# Designing a nanobody against the SOS cell division inhibitor

Target, the SOS cell division inhibitor: MADPREHLDRFDQLMADLGRALSDQDWDRLVKLNRQVQPAAEPLMAALEAQELSADEVRTRLEEMQQLVEAMDQGAVRARQEAQDALKGVNQNRNAAKMYQNVSSNRPK

Starting nanobody, numbered sequentially: QLQLVESGGGLVQAGGSMRLSCAASRNIRNFQMGWHRQAPGKQRELVAKIFVGYTSYADSVKGRFTISRDNTKNTVYLQMNSLKVEDTAVYYCAAVDPTTGESYWGQGTQVTVSS

This is the structural model for those sequences.
């Protein structure tokens, strides 16, 4: 049977990889790594049930990973909001230009 | 100490869907939550479990059942799709304190799948 510490080491490496990808805002890599999260957690849960790992060891890592995934989700929301705000700025500049044109047309009256 | 109340069971046709709910009397964030079932004349078996949002399933239900939790409502759900007659059972909600091994059980809710 595989050493349960090996499952912890794999999970810790995945968390490190996710953290780096999040810091780099590498969304393509984050998507690929995120797909590995649940399969990496399964051996930890099995080891917990087999009393091969303690509740504290497993809970700490799962909670930390959950925080990383939440940070990833929040980062994606922020990136989308910033893009939407940039589009609003473009639209507002176009609207201001139209307004200026309208004011200029009214002045010759 | 911790009370669990199941709801959502009943009669459903094969191929149908049903969602079970388990309301807890207090915060369940630190518990391993699970659904078990017991068919007539059979031993109780684990169906699904969830700990810190991470899940595990019996092979017989993988791809058809989904366990989830809402910590703000202290509630655990079991979404059951593509139901089969062999899914007929009393379904029990369970909570296990992983530090002490203490377990808490609901009263059960009957699910009957007709052909």
């Amino acid at each position: 049977m595989a050493d349960p510490r090996e499952h912890l080491d794999r999970f810790d490496q995945l968390m490190a990889d996710l953290g780096r990808a999040l810091s780099d805002q590498d969304w393509d890599r984050l998507v690929k790594l995120n797909r590995q999260v649940q399969p990496a957690a399964e051996p930890l849960m099995a080891a917990l049930e087999a009393q091969e790992l303690s509740a504290d060891e497993v809970r700490t890592r799962l909670e930390e990973m959950q925080q990383l995934v939440e940070a990833m989700d929040q980062g994606a929301v922020r990136a989308r909001q910033e893009a939407q705000d940039a589009l609003k700025g473009v639209n507002q500049n176009r609207n201001a230009a139209k307004m200026y044109q309208n004011v200029s047309s009214n002045r010759p009256k | 100490q911790l009370q669990l109340v199941e709801s959502g069971g009943g009669l459903v046709q094969a191929g149908g869907s049903m969602r079970l709910s388990c309301a807890a009397s207090r915060n369940i964030r630190n518990f391993q939550m699970g659904w078990h079932r017991q068919a007539p004349g059979k031993q109780r078996e684990l169906v699904a479990k969830i700990f810190v949002g991470y899940t595990s399933y019996a092979d017989s239900v993988k791809g058809r059942f989904t366990i989830s939790r809402d910590n703000t409502k202290n509630t655990v759900y079991l979404q059951m799709n593509s139901l089969k007659v062999e899914d007929t059972a009393v379904y029990y909600c369970a909570a296990v304190d992983p530090t002490t091994g203490e377990s808490y059980w609901g009263q059960g809710t009957q699910v009957t799948v007709s052909s």

None of these binders has been made or tested; all structures and binding effects are predictions.

## Leucine in place of Val52, serine in place of Thr55

Problem: Classify this variant as affinity-enhancing, affinity-reducing or neutral.

Solution: Affinity-reducing, by prediction, so the starting design remains the current lead. In CDR2, Val52 rests against target Arg59, Leu62 and Glu63, while the Thr55 backbone hydrogen-bonds to target Gln38. The variant has no reliable pose, leaving the cause unclear.

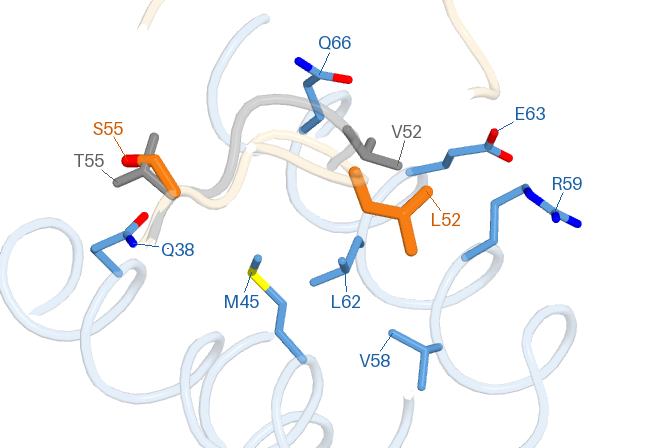
Leu52 and Ser55 on the earlier pose near target Gln38, Arg59 and Leu62, with old side chains gray, new ones orange and target residues blue. Here and below, any dashes link polar atoms that lie close in one sampled model; some don't hold up in repeat predictions, and the text doesn't count them.

## Histidine in place of Lys49, threonine in place of Tyr54

Problem: Would this variant bind better or worse than the current lead?

Solution: Far worse, the prediction says, and it cannot be placed confidently. In the lead's CDR2, Lys49 forms a salt bridge with target Glu49, and Tyr54 covers target Val37, Ala41, Leu62 and Met65. Mostly uncharged histidine probably forfeits the bridge, while threonine offers less nonpolar surface.

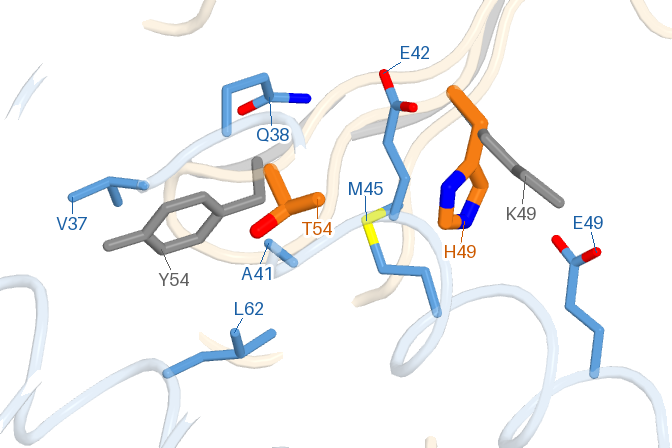
His49 and Thr54 on the earlier pose near target Ala41, Glu49 and Leu62.

## Tyrosine in place of Phe51, lysine in place of Tyr54

Problem: Please say whether this variant loses or gains affinity.

Solution: It loses a great deal of predicted affinity. Phe51 of CDR2 lies among target Met45, Leu48, Arg59 and Leu62. No dependable pose emerges, but burying a hydroxyl and a charge against this largely hydrophobic surface is plausibly costly.

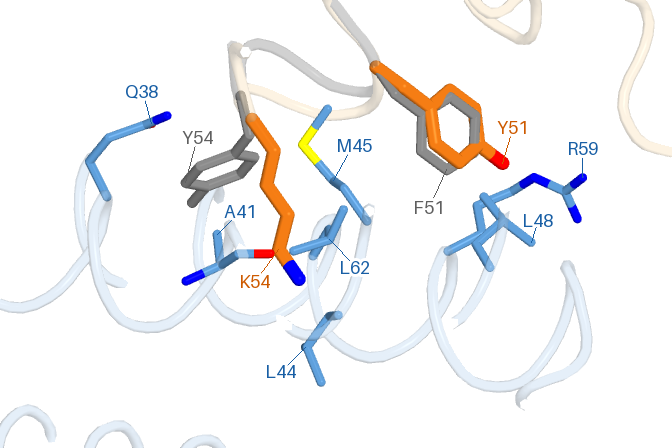
Tyr51 and Lys54 on the earlier pose near target Met45, Leu48 and Leu62.

## Leucine in place of Gln32, tyrosine in place of Gly101

Problem: What do these substitutions do to the strength of the complex?

Solution: They strengthen the modelled complex, and this variant becomes the current lead. In CDR1, Gln32 only grazes target Glu49, whereas Leu32 packs against it. In CDR3, Gly101 has no lasting contact, whereas Tyr101 hydrogen-bonds to the backbone of target Leu48 and leans on target Gln51. Either substitution could supply the gain.

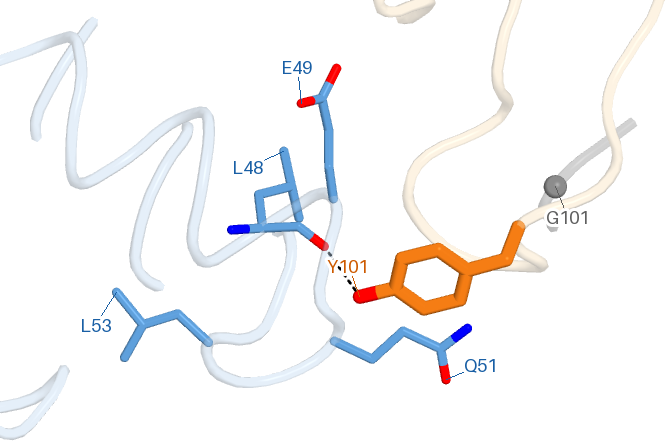
Tyrosine in place of Gly101, near target Leu48, Glu49 and Gln51.

## Aspartate in place of Asn30, leucine in place of Val96

Problem: Is there any reason to worry about binding here?

Solution: No, binding is expected to improve, and both substitutions are carried forward. Leu96 in CDR3 brushes target Glu49, where valine has no steady contact. Asp30 in CDR1, like asparagine, hardly reaches target Arg59 in this model. Attraction between their opposite charges may help, but such faint contacts explain little.

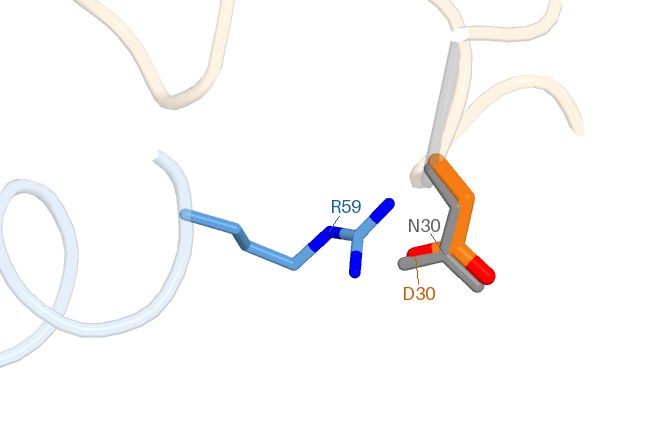
Aspartate in place of Asn30, near target Arg59.

## Alanine in place of Tyr54, tyrosine in place of Thr55

Problem: Is this variant affinity-enhancing, affinity-reducing or neutral?

Solution: Affinity-enhancing, as computed, making it the current lead. Ala54 keeps contact with target Met45 and Leu62 but gives up Val37, Ala41, Met65 and Gln66. Tyr55 retains the backbone hydrogen bond to target Gln38 and adds packing against it.

Elsewhere, binder Leu32 and Lys49 reach target Met45, and the Gly53 backbone bonds to target Gln38, although Val52 loses its backbone bond to target Gln66. Moving the bulky ring along by one position may let CDR2 settle more comfortably.

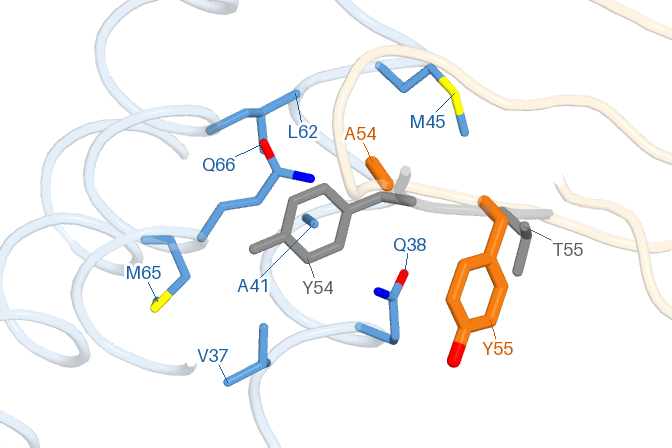
Ala54 and Tyr55 near target Gln38, Met45 and Leu62.

## Asparagine in place of Asp30, proline in place of Ile50

Problem: Would binding be better or worse than the current lead's?

Solution: Far worse in the prediction, with no trustworthy pose. In the current lead, Asp30 now engages target Arg59 through packing, a backbone hydrogen bond and a salt bridge, while Ile50 in CDR2 skims target Met45. Asparagine cannot form that bridge, but earlier leads tolerate it, so backbone distortion by proline seems the larger problem.

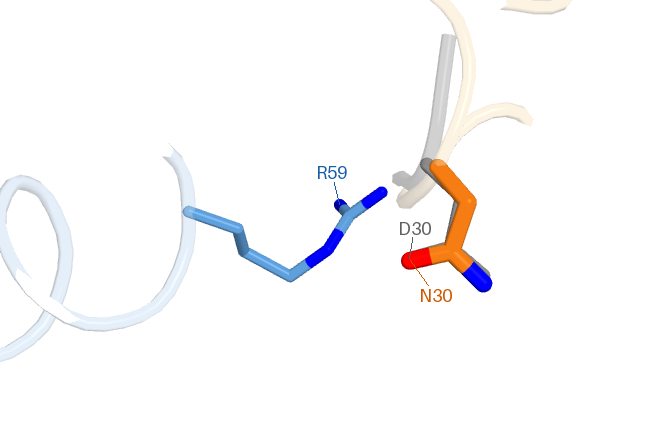
Asparagine in place of Asp30, on the earlier pose near target Arg59.

## Valine in place of Phe51, isoleucine in place of Ser56

Problem: Please decide whether affinity falls or rises.

Solution: Predicted affinity falls sharply, and the pose is uncertain. Phe51 spans target Met45, Leu48, Val58, Arg59 and Leu62, while Ser56 of CDR2 scarcely meets target Glu42 and Met45. Valine is hydrophobic but probably too short to replace the ring.

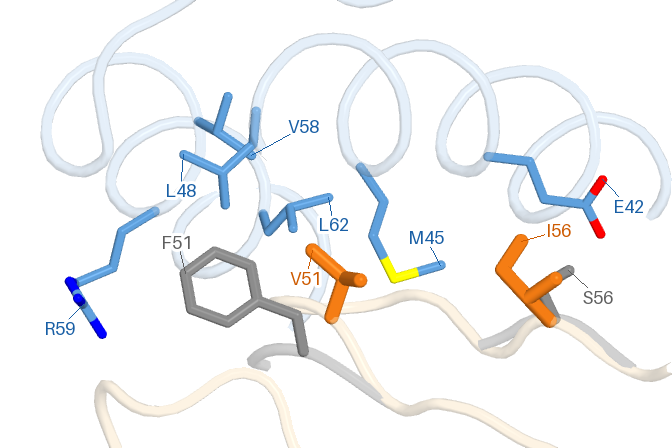
Val51 and Ile56 on the earlier pose near target Glu42, Met45 and Leu62.

## Tyrosine in place of Gly53, arginine in place of Tyr101

Problem: How does this pair affect the strength of the complex?

Solution: It weakens the modelled complex. Tyr53 in CDR2 keeps the backbone bond to target Gln38, adding contacts with target Leu62 and Gln66. Arg101 hydrogen-bonds to the target backbone at Glu49 instead of Leu48. However, Val52 leaves target Arg59 and Glu63, Leu32 leaves target Met45, and binder Arg29 approaches the like-charged target Arg59. These costs apparently outweigh the new contacts.

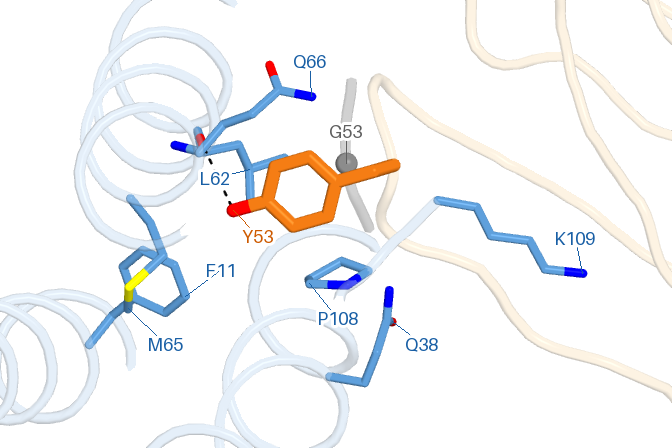
Tyrosine in place of Gly53, near target Gln38, Leu62 and Gln66.

## Phenylalanine in place of Asp30, threonine in place of Tyr55

Problem: Is there any reason for concern about this variant?

Solution: Yes, binding is predicted to worsen greatly. The pose shifts, and neither new residue holds a steady contact, so their predecessors' links to target Arg59 and Gln38 disappear. Binder Leu32 and Lys49 also leave target Met45. Earlier leads accommodate Thr55, which casts more suspicion on the bulky, uncharged Phe30.

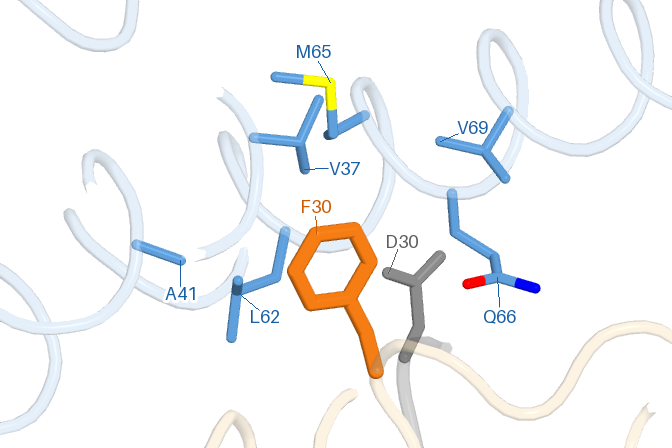
Phenylalanine in place of Asp30, with the old binder laid onto the new pose and target Leu62, Met65 and Gln66 drawn.

## Histidine in place of Val52, methionine in place of Ala54

Problem: Classify this pair as enhancing, reducing or preserving affinity.

Solution: Reducing, by prediction. Met54 extends to target Val37, Ala41 and Met65, but His52 lacks valine's contact with target Gln66. Binder Asp30 loses its salt bridge to target Arg59 and sits near the similarly negative target Glu63. Extra bulk in CDR2 may thus disturb charge pairing in CDR1.

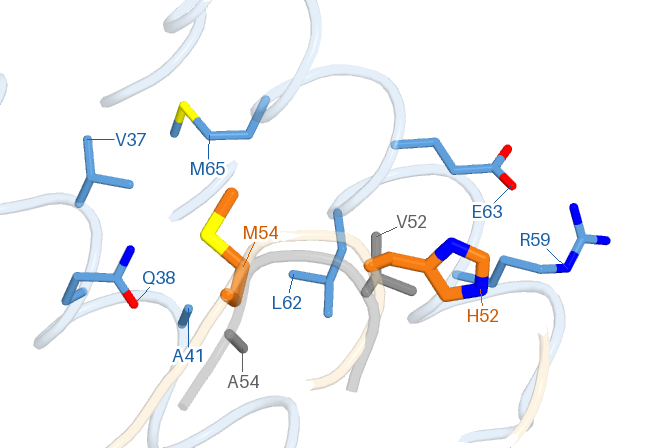
His52 and Met54 near target Ala41, Leu62 and Glu63.

## Threonine in place of Tyr55, glycine in place of Tyr101

Problem: Would this variant bind better or worse than the current lead?

Solution: Worse, as computed. Thr55 keeps the backbone bond to target Gln38 without the ring's packing. Gly101 loses the bond to target Leu48 and only brushes target Gln51. This suggests that the tyrosines contribute, though their shares cannot be separated.

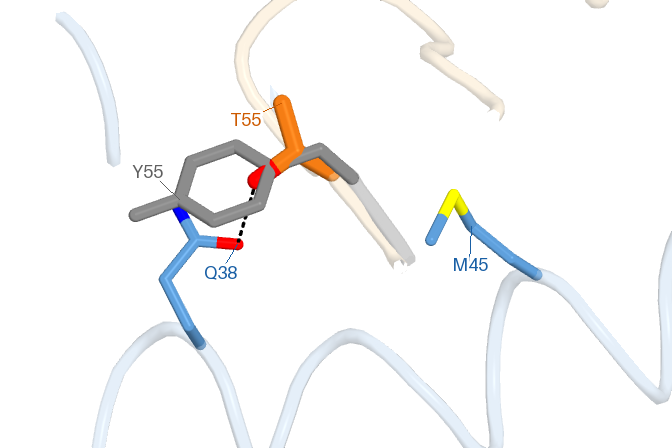
Threonine in place of Tyr55, near target Gln38 and Met45.

## Serine in place of Tyr55, glutamate in place of Tyr101

Problem: Please judge whether this variant loses or gains affinity.

Solution: It is expected to lose affinity. Ser55 retains only the backbone bond to target Gln38. Glu101 hydrogen-bonds to target Gln51 but abandons target Leu48 and Glu49, and Leu32 again parts from target Met45. The new polar bond seems insufficient compensation.

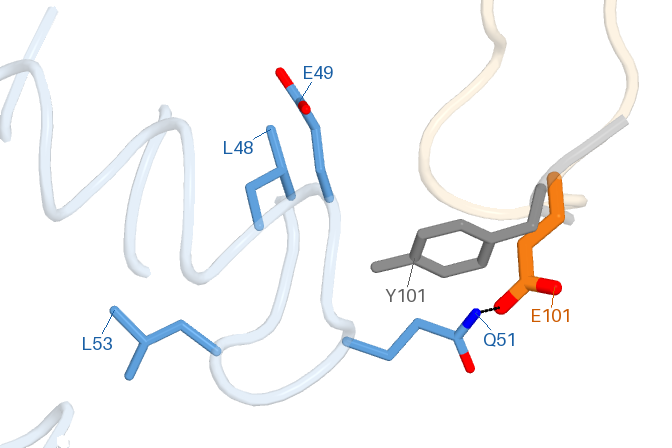
Glutamate in place of Tyr101, near target Leu48, Glu49 and Gln51.

## Glycine in place of Asp30, threonine in place of Phe51

Problem: What happens to the strength of the complex?

Solution: Its predicted strength drops steeply, and no convincing pose is found. Glycine removes the charge that pairs with target Arg59, while small, polar threonine probably leaves the patch around target Leu48 and Leu62 poorly covered.

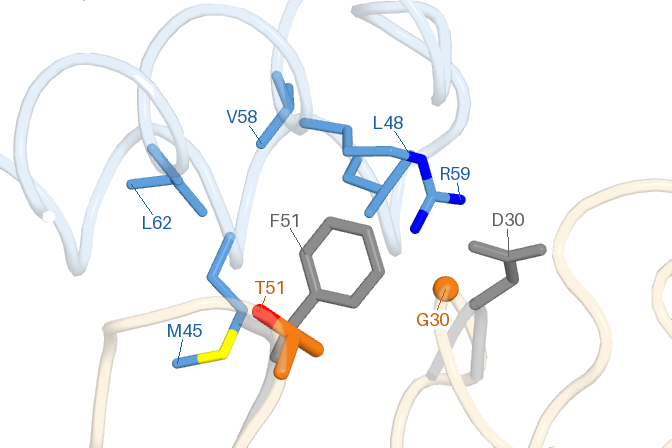
Gly30 and Thr51 on the earlier pose near target Leu48, Arg59 and Leu62.

## Tyrosine in place of Pro98, glutamine in place of Tyr101

Problem: Is there any reason to worry about these substitutions?

Solution: Yes, predicted binding is far weaker. In CDR3, Tyr98 touches target Leu48 and Ala55 just as proline does, while Gln101 keeps only target Gln51. Binder Asp30 and Leu32 lose packing against target Arg59 and Met45, respectively. The contacts do not fully explain so large a drop; proline's rigidity may matter.

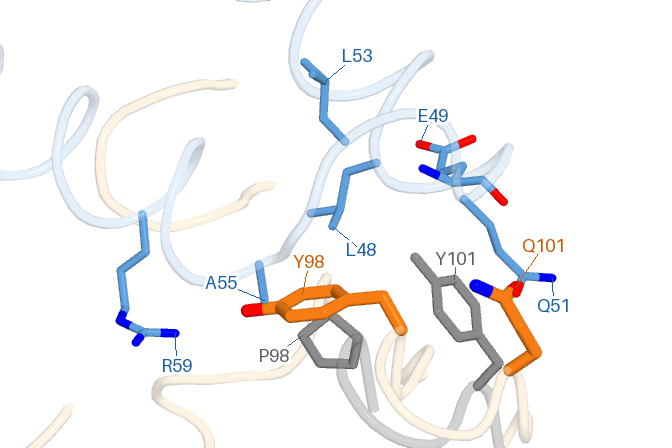
Tyr98 and Gln101 near target Leu48, Gln51 and Ala55.

## Glutamine in place of Phe51, serine in place of Tyr101

Problem: Classify this variant as affinity-enhancing, affinity-reducing or neutral.

Solution: Strongly affinity-reducing in the prediction, with no reliable placement. Polar glutamine presumably suits the hydrophobic surroundings of Phe51 poorly, and serine is probably too short to reach the backbone of target Leu48.

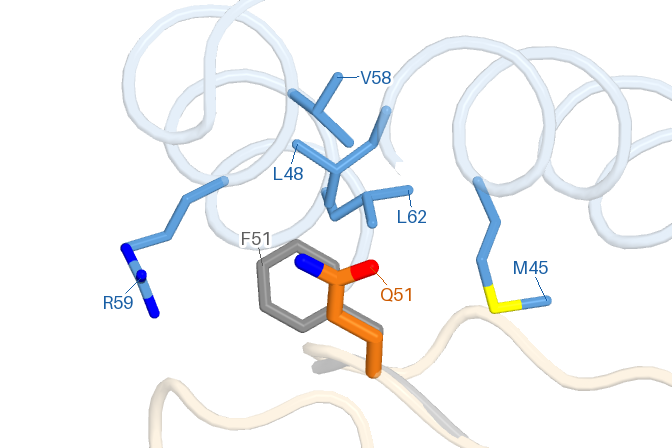
Glutamine in place of Phe51, on the earlier pose near target Met45, Leu48 and Leu62.

## What this target wants from a binder

The best design overall: QLQLVESGGGLVQAGGSMRLSCAASRNIRDFLMGWHRQAPGKQRELVAKIFVGAYSYADSVKGRFTISRDNTKNTVYLQMNSLKVEDTAVYYCAALDPTTYESYWGQGTQVTVSS

It carries Asp30, Leu32, Ala54, Tyr55, Leu96 and Tyr101, has a confidently modelled interface, and is predicted to bind far better than the start.

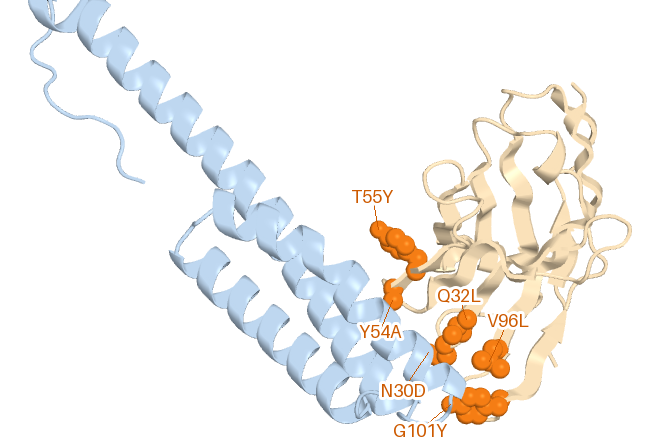
The final complex, with the target pale blue, the binder pale orange and substituted side chains as orange spheres.

The predictions favor a hydrophobic centre against the target's helices, with binder Phe51 covering target Met45, Leu48, Val58 and Leu62, followed by compact Val52, Gly53 and Ala54. Around it, they favor complementary charges: binder Lys49, Asp30 and Arg29 pair with target Glu49, Arg59 and Glu63, respectively. Binder Leu32 and Pro98 add nonpolar packing, while the aromatic Tyr55 and Tyr101 reach target Gln38 and the Leu48 backbone.

Because substitutions come in pairs, each position's preference remains an inference. With that caution, the predictions argue against smaller or more polar residues at binder position 51, added bulk at 52 to 54, proline at 50, and giving up the salt bridges or the tyrosines at 55 and 101.